# Nanobody variants against a Streptomyces ATP-binding protein

The target is an ATP-binding protein from Streptomyces: MSPSPRAALCPVPEEPAPGPNPHPAPYPKRRSGNRLALSLTLPGDPRSAAIARAVVTAALHAHGLASYTWPAAQIASELVAVNATLTPQRDLYLSLRHREDALRLLVWDQHPDHAGPGATELCAQRRRRALWLLAAVVDDWGGEWGVCRASAPHCGYKSWVVMPR

The starting nanobody, numbered sequentially rather than by an antibody scheme, is: EVQLVESGGGLVQPGRSLTLSCAASGFTVSDEAMGWYRQAPGKQRELVAAIEGSDGFYADSVKGRFTISRDNAKNSIYLQMNSLRPEDTALYYCARISLGEGGNHSVWGQGTQVTVSS

Predicted complex (target, then binder):
Amino acid sequence: MSPSPRAALCPVPEEPAPGPNPHPAPYPKRRSGNRLALSLTLPGDPRSAAIARAVVTAALHAHGLASYTWPAAQIASELVAVNATLTPQRDLYLSLRHREDALRLLVWDQHPDHAGPGATELCAQRRRRALWLLAAVVDDWGGEWGVCRASAPHCGYKSWVVMPR
Amino acid sequence: EVQLVESGGGLVQPGRSLTLSCAASGFTVSDEAMGWYRQAPGKQRELVAAIEGSDGFYADSVKGRFTISRDNAKNSIYLQMNSLRPEDTALYYCARISLGEGGNHSVWGQGTQVTVSS
């Protein structure tokens, strides 16, 4: 079994707490001293997709990651729009990080627990189907994506994307 | 066996039209998300158009000129390409977009070459 650093289980950043940084690279380093780490809470409302797109675009520009702008903005919009539709009126949590030469996006919705494992999987499949445009964009880039359940005691689903570069 | 076979590529003059076809076997096209991609020499592959159910997507570079469609009876998708430009020259691929696992398309065609030049 291959312990891929991007295992199919809910791959949120599992890096250890950052230690003292000996020094940043001087120009334009692949790991600038200003590593991108952004988190948002957004209403479960279709209008949040436009907000997510705008915020992700601005963050990428501010961090010199402009090559990601189009695919990441599209992906952020799709993640938020789909999850706001499937889990309306509950807050969504968006995480955007750039580490180890990869951009990582994640949206956690708070969908209530289902009555059984069959319904849980069916709901995950609904999310994957609804994310078809995201899948096309991620595949064009050469990245990975998935949908998994949030770990207990949290409810809902995490929809995630990793775009290497 | 799941397969996609593209056809309809060729050499055309700028401003003319061309229709690409993609025949699928081993699965039902109407149940899937399907896409057309292209790759010009020395360039990254790009998504051109995609279709799922009644929803479609088009890259900005082709909006208003290209149309993706599906014929369920023939288990096929098409790309109608109008007002062709030299920058549309590329190898065009049909793909089934994977919805059950992250990252990679489950099926690609071999590609059909489109060349737009005078």

Every structure and outcome here is a computed prediction, with no measurement of affinity behind it.

## The binder's loops along the target helix

What happens when A33I enlarges a small side chain in CDR1? The variant ranks worse than the starting design. The binder's Ala33 rests its methyl group against the target's Trp132, and a branched isoleucine may need more room than that ring leaves. Crowding is only an inference, since the variant has no reliable modelled pose.

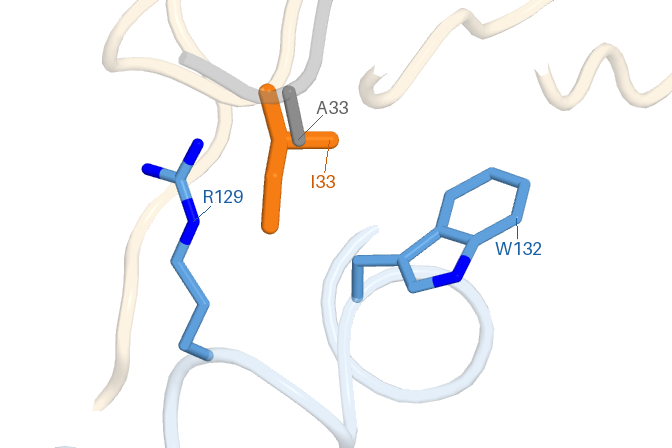
A33I beside target Arg129 and Trp132, with the old side chain gray, the new one orange and the target's residues blue. Here and below, any dashes link polar atoms that lie close in one sampled model; some don't hold up in repeat predictions, and the text doesn't count them.

How does the binder take two methionines, G56M in CDR2 and S98M in CDR3? The pair scores below the start. Gly56 only grazes target Trp132, while Ser98 brushes target Ala135 and Trp145. Such faint contacts do not explain the result, and the methionines cannot be placed with confidence.

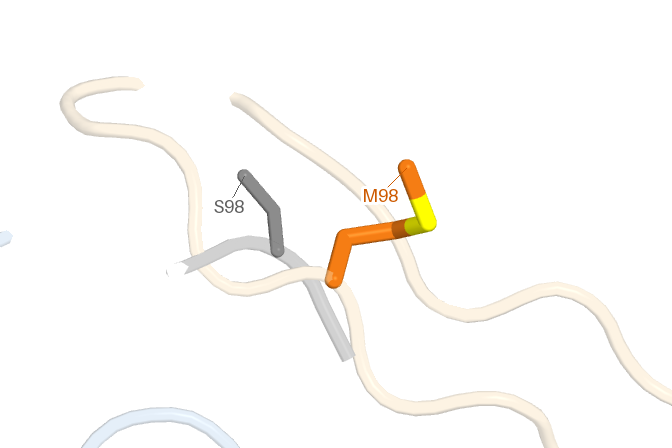
The S98M site, with no target residue near enough to draw.

What if A33L and E52V make the binding face more hydrophobic? Predicted binding is weaker than for the start. The binder's Glu52, in CDR2, joins Ala33 against target Trp132 and forms a salt bridge with target Arg129. Valine cannot supply that charge, and leucine may crowd the ring, but the pose is uncertain and either mutation could be responsible.

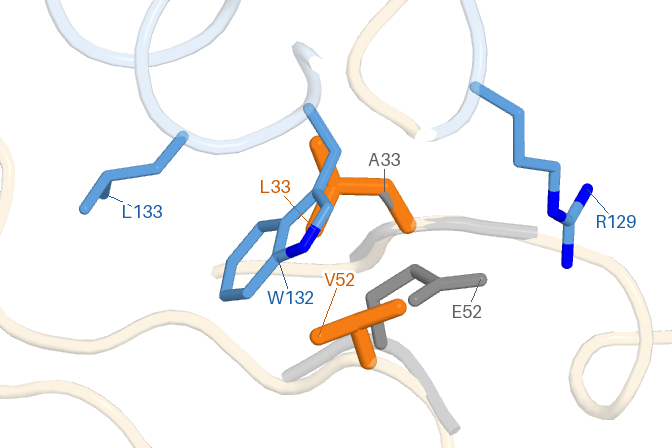
E52V and A33L laid onto the earlier design's pose, with target Arg129, Trp132 and Leu133.

Does one added methyl group, S98T, make a difference? It does, and the variant ranks worse than the start. Ser98's light touch on target Ala135 and Trp145 offers little explanation, and no dependable pose emerges. Threonine's branching might alter the shape of CDR3.

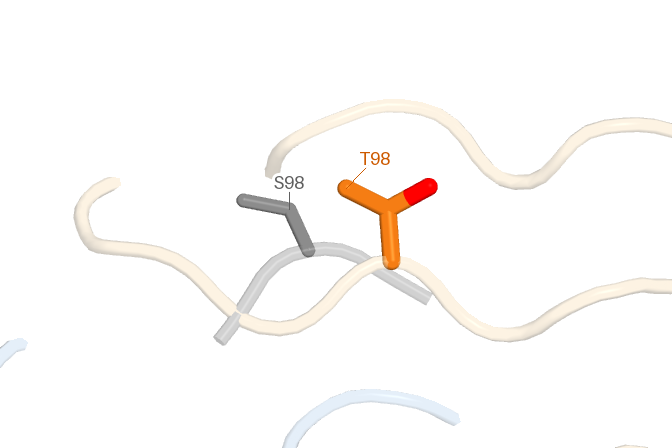
The S98T site, where no target residue lies within drawing range.

What comes of stiffening CDR3 with L99P? The mutation is predicted to diminish binding relative to the start. Leu99 lies against target Arg129 and Trp132. Proline has less reach and restricts the backbone, either of which could disturb that fit, although its position on the target is unresolved.

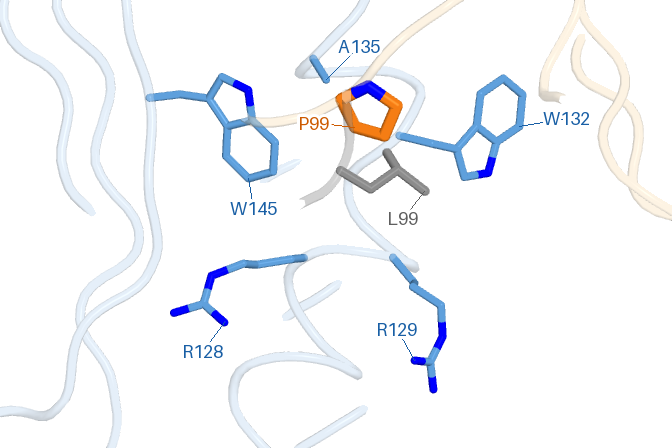
L99P with target Arg128, Arg129, Trp132, Ala135 and Trp145.

Suppose the same position turns polar, with L99T, while H105R adds a positive charge? This variant scores below the start and has no trustworthy pose. Threonine would probably cover less of target Arg129 and Trp132 than leucine does. His105 only skims target Asp139, and whether arginine there helps or hurts cannot be separated out.

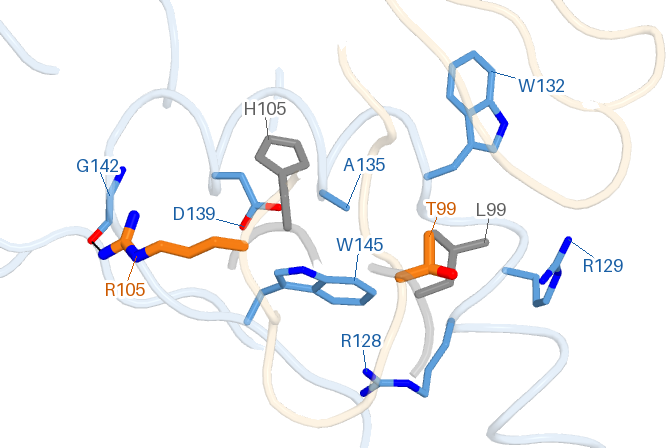
L99T and H105R amid target residues including Arg129, Trp132 and Asp139.

How do D55N and F57H fare together in CDR2? They rank worse than the start. The binder's Asp55 and Phe57 both lean on target Trp132, and Phe57 also meets target Leu133. Histidine, smaller and more polar, may suit this greasy patch less well, but the variant's placement is unclear and the trial isolates neither mutation.

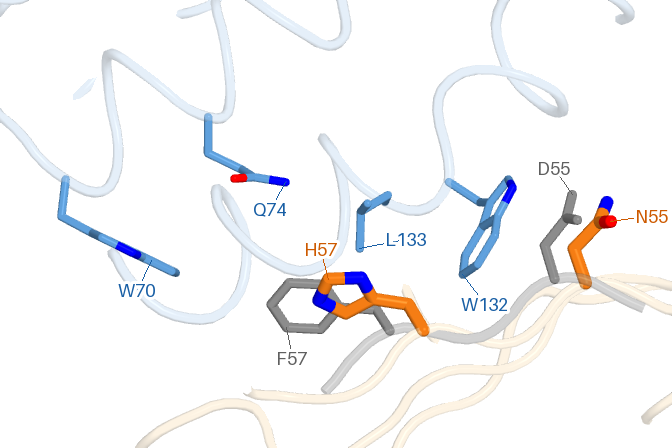
F57H and D55N with target Trp70, Gln74, Trp132 and Leu133.

What does an amide do in place of a hydrocarbon, as in I97N? Predicted binding is weaker than the starting design's. The binder's Ile97 covers target Ala135 and Ala136, whose methyl groups offer asparagine no hydrogen-bonding partner. Lost hydrophobic contact is a reasonable reading, though there is no firm pose to confirm it.

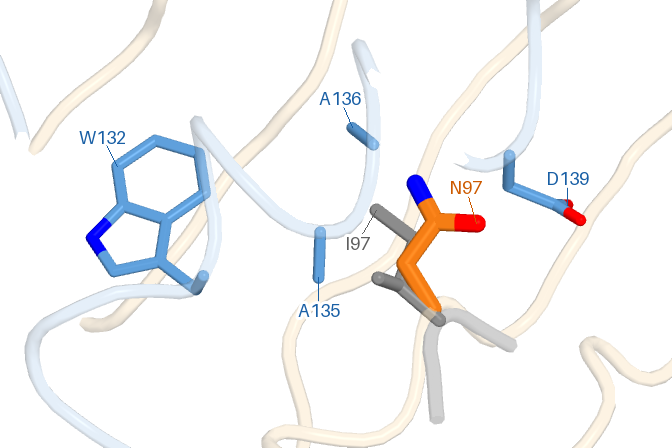
I97N overlaid on the earlier design's pose, with target Trp132, Ala135, Ala136 and Asp139.

And if CDR2 receives two aliphatic side chains, through E52I and F57L? The combination scores below the start, with no settled binding geometry. It removes both the charge that pairs with target Arg129 and the aromatic ring beside target Trp132 and Leu133. Either loss might matter, so hydrophobicity alone seems insufficient here.

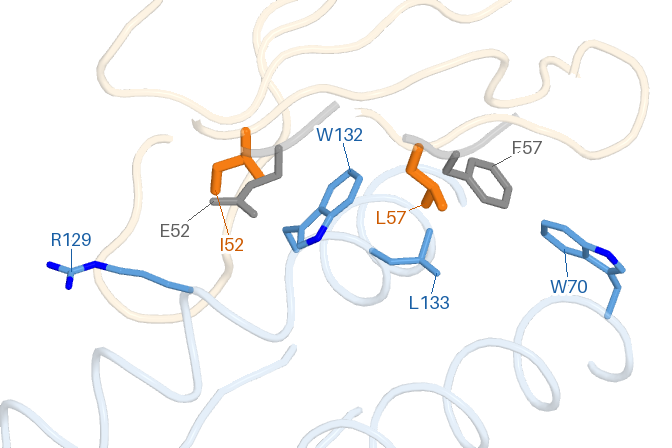
F57L and E52I with target Trp70, Arg129, Trp132 and Leu133.

## The middle of CDR3 and the edge of CDR2

What follows when G100R puts a long, charged side chain into CDR3? The variant ranks far better than the start and becomes the best design so far. Gly100 has no lasting contact with the target, and even Arg100 only brushes target Trp145.

The larger changes lie nearby. The binder's Glu101 now rests on target Arg128 and hydrogen-bonds to the backbone of target Val147, while the backbone of binder Asn104 bonds to target Asp139. Meanwhile, binder Leu47 and Asp55 ease away from target Ala136 and Trp132, respectively. Replacing a flexible glycine plausibly favors a loop shape that reaches the target's strand.

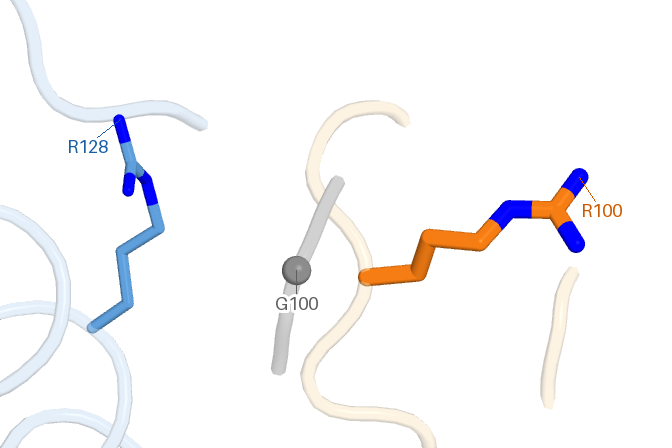
G100R shown with target Arg128.

With Arg100 in place, what do D55N and G56T contribute? Together they score above the best design so far, and both are carried forward. Binder position 55 grazes target Trp132 before and after, and position 56 holds no persistent contact in either form, so the contacts leave the gain unexplained. Removing a charge or restraining CDR2 might contribute.

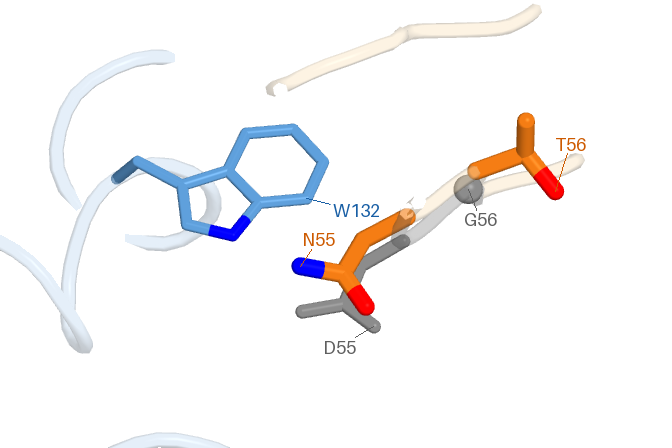
D55N and G56T shown with target Trp132.

## CDR3 between the target's strand and helix

What is the effect of shortening the binder's Glu101 with E101T? Predicted binding is far weaker than for the best design so far. Glutamate contacts target Arg128 and Gly146, forms a salt bridge with that arginine, and hydrogen-bonds to the backbone of target Val147. Threonine retains only the Gly146 contact.

Backbone hydrogen bonds from binder Asn104, His105 and Ser106 to target Asp139 also disappear, although binder Leu47 and Asn55 settle against target Ala136 and Trp132. Threonine may be too short to secure the loop to the strand.

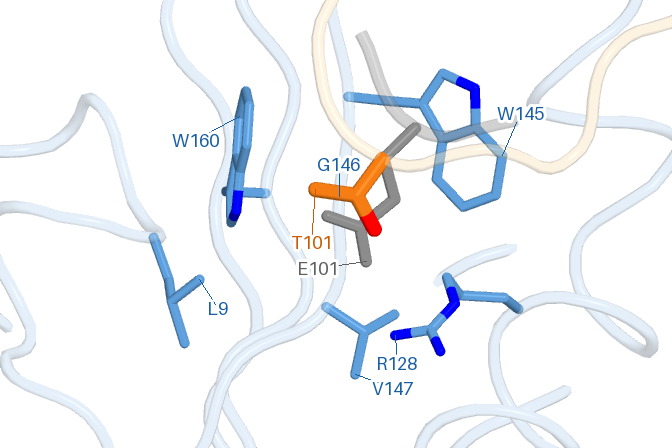
E101T amid target residues including Arg128, Trp145, Gly146 and Val147.

How about reversing that charge with E101R, alongside L99P? The variant ranks far worse than the best design so far and cannot be reliably positioned. Arginine could repel target Arg128, glutamate's former partner, while proline removes the leucine that lies on target Arg129 and Trp132. L99P is unfavorable alone in the starting design, so the charge reversal cannot be assigned all the blame.

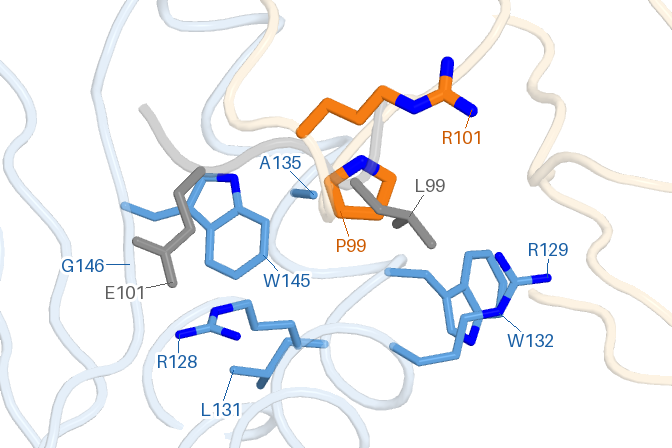
E101R and L99P laid onto the earlier design's pose, with target residues including Arg128, Arg129, Trp132 and Gly146.

Where does extra hydrophobic bulk from N55I and I97W leave the design? It scores far below the best design so far, without a convincing pose. Asn55 sits at the fringe of target Trp132, whereas Ile97 fits directly against target Ala135 and Ala136. Tryptophan may be too large for that spot, though N55I could share the cost.

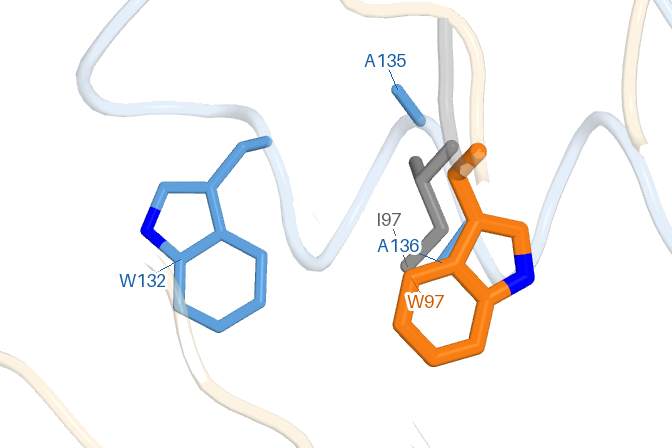
I97W with target Trp132, Ala135 and Ala136.

What if another CDR3 glycine gains a side chain, through G102L? This is predicted to diminish binding greatly against the best design so far. Gly102 makes a backbone-to-backbone hydrogen bond with target Trp145, while leucine finds no stable contact. Binder residues 104 to 106 also lose their backbone bonds to target Asp139, though binder Asn55 gains contact with target Trp132. Glycine probably permits a close approach or backbone angle that leucine cannot match.

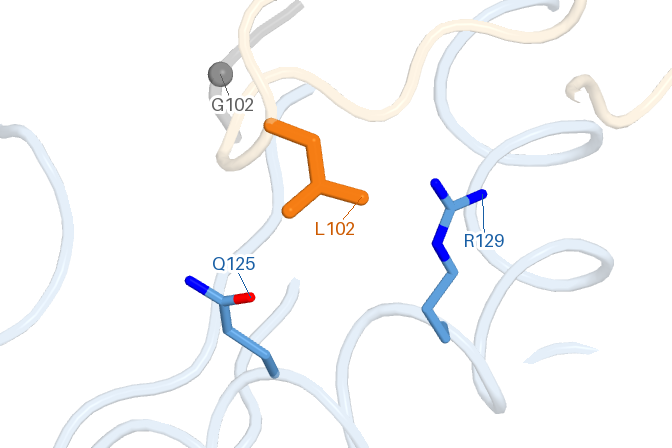
G102L with the old binder laid onto the new pose, showing target Gln125 and Arg129.

Does an aromatic ring there, G102W, behave differently? It too ranks far worse than the best design so far. The bond to target Trp145 vanishes, and the new side chain holds no regular contact. Binder Glu101 loses its bond to target Val147, and binder Asn104 and His105 release target Asp139. Binder Leu47 and Asn55 gain contact with the helix, apparently without compensating. Both replacements suggest that this position needs glycine's small size or flexibility.

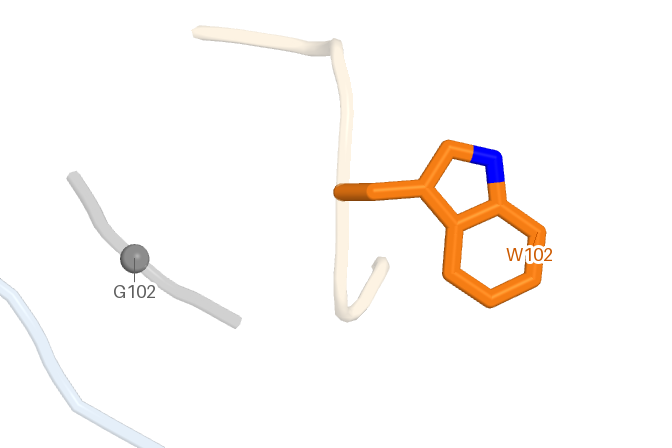
G102W with the old binder laid onto the new pose and no target residue close enough to show.

What does a neutral amide do at position 101, with E101N? It is predicted to boost binding over the best design so far, and it is carried forward. Asparagine gives up glutamate's packing and salt bridge with target Arg128 but keeps the contact with target Gly146 and the hydrogen bond to Val147. The backbone of binder Leu99 now bonds to Arg128, and binder Leu47 and Asn55 close onto target Ala136 and Trp132.

The backbone bonds from binder residues 104 to 106 to target Asp139 are lost, just as with E101T. Since both variants also lack the salt bridge, the retained Val147 bond, perhaps helped by the new Leu99 bond, is the likelier reason they differ.

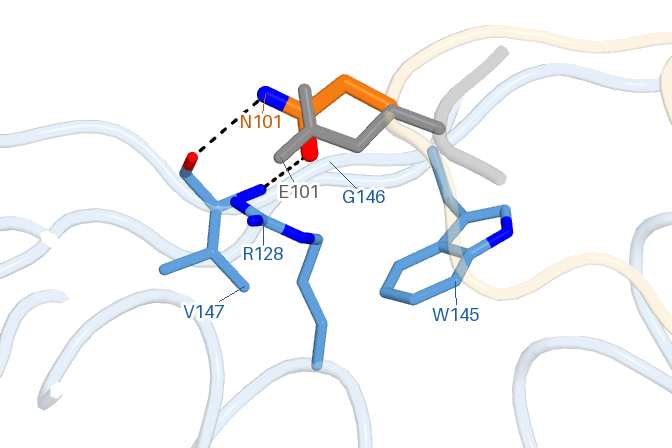
E101N with target Arg128, Trp145, Gly146 and Val147.

## CDR2 opposite the target's Arg129

How does E52V fare on its own? Predicted binding is far weaker than for the best design so far. The binder's Glu52 lies against target Arg129 and Trp132 and pairs its charge with the arginine. Valine keeps only the Trp132 contact, which suggests that engaging Arg129 is much of this position's value.

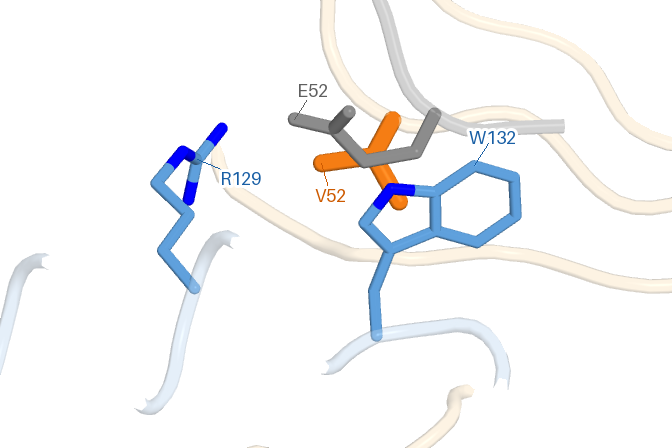
E52V with target Arg129 and Trp132.

## The whole interface

The overall best design carries D55N, G56T, G100R and E101N. It ranks far better than the start, and its interface is modelled with confidence.

Its sequence is: EVQLVESGGGLVQPGRSLTLSCAASGFTVSDEAMGWYRQAPGKQRELVAAIEGSNTFYADSVKGRFTISRDNAKNSIYLQMNSLRPEDTALYYCARISLRNGGNHSVWGQGTQVTVSS

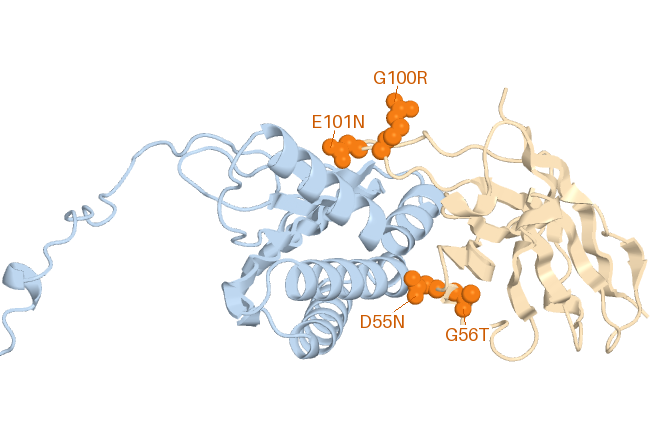
The final complex, with the target pale blue, the binder pale orange and the side chains that differ from the start as orange spheres.

What, then, does this target want? Along its helix, the predictions favor a close hydrophobic fit: small binder Ala33 and Ala50 against target Trp132, Leu99 across Arg129 and Trp132, aromatic Phe57 on Leu133, and medium-sized Ile97 over Ala135 and Ala136. Polar contacts surround that patch. Target Arg129 pairs with the binder's acidic Glu52 and bonds to the backbone of Asp31. In the framework, untested here, Tyr37 bonds to the backbone of target Ala136 and Arg45 pairs with target Asp140.

Toward the strand, the predictions favor binder Arg100, probably for loop shape, a side chain at 101 that can hydrogen-bond to the backbone of target Val147, and Gly102 for backbone pairing with target Trp145. Binder Ser106 adds a hydrogen bond to target Asp139, and Asn55 and Thr56 are favored as a pair.

The changes to avoid in the binder, on these predictions, are added bulk at 33 or 102, a hydrophobic replacement for Glu52, asparagine at 97, threonine at 98 or 101, and proline at 99.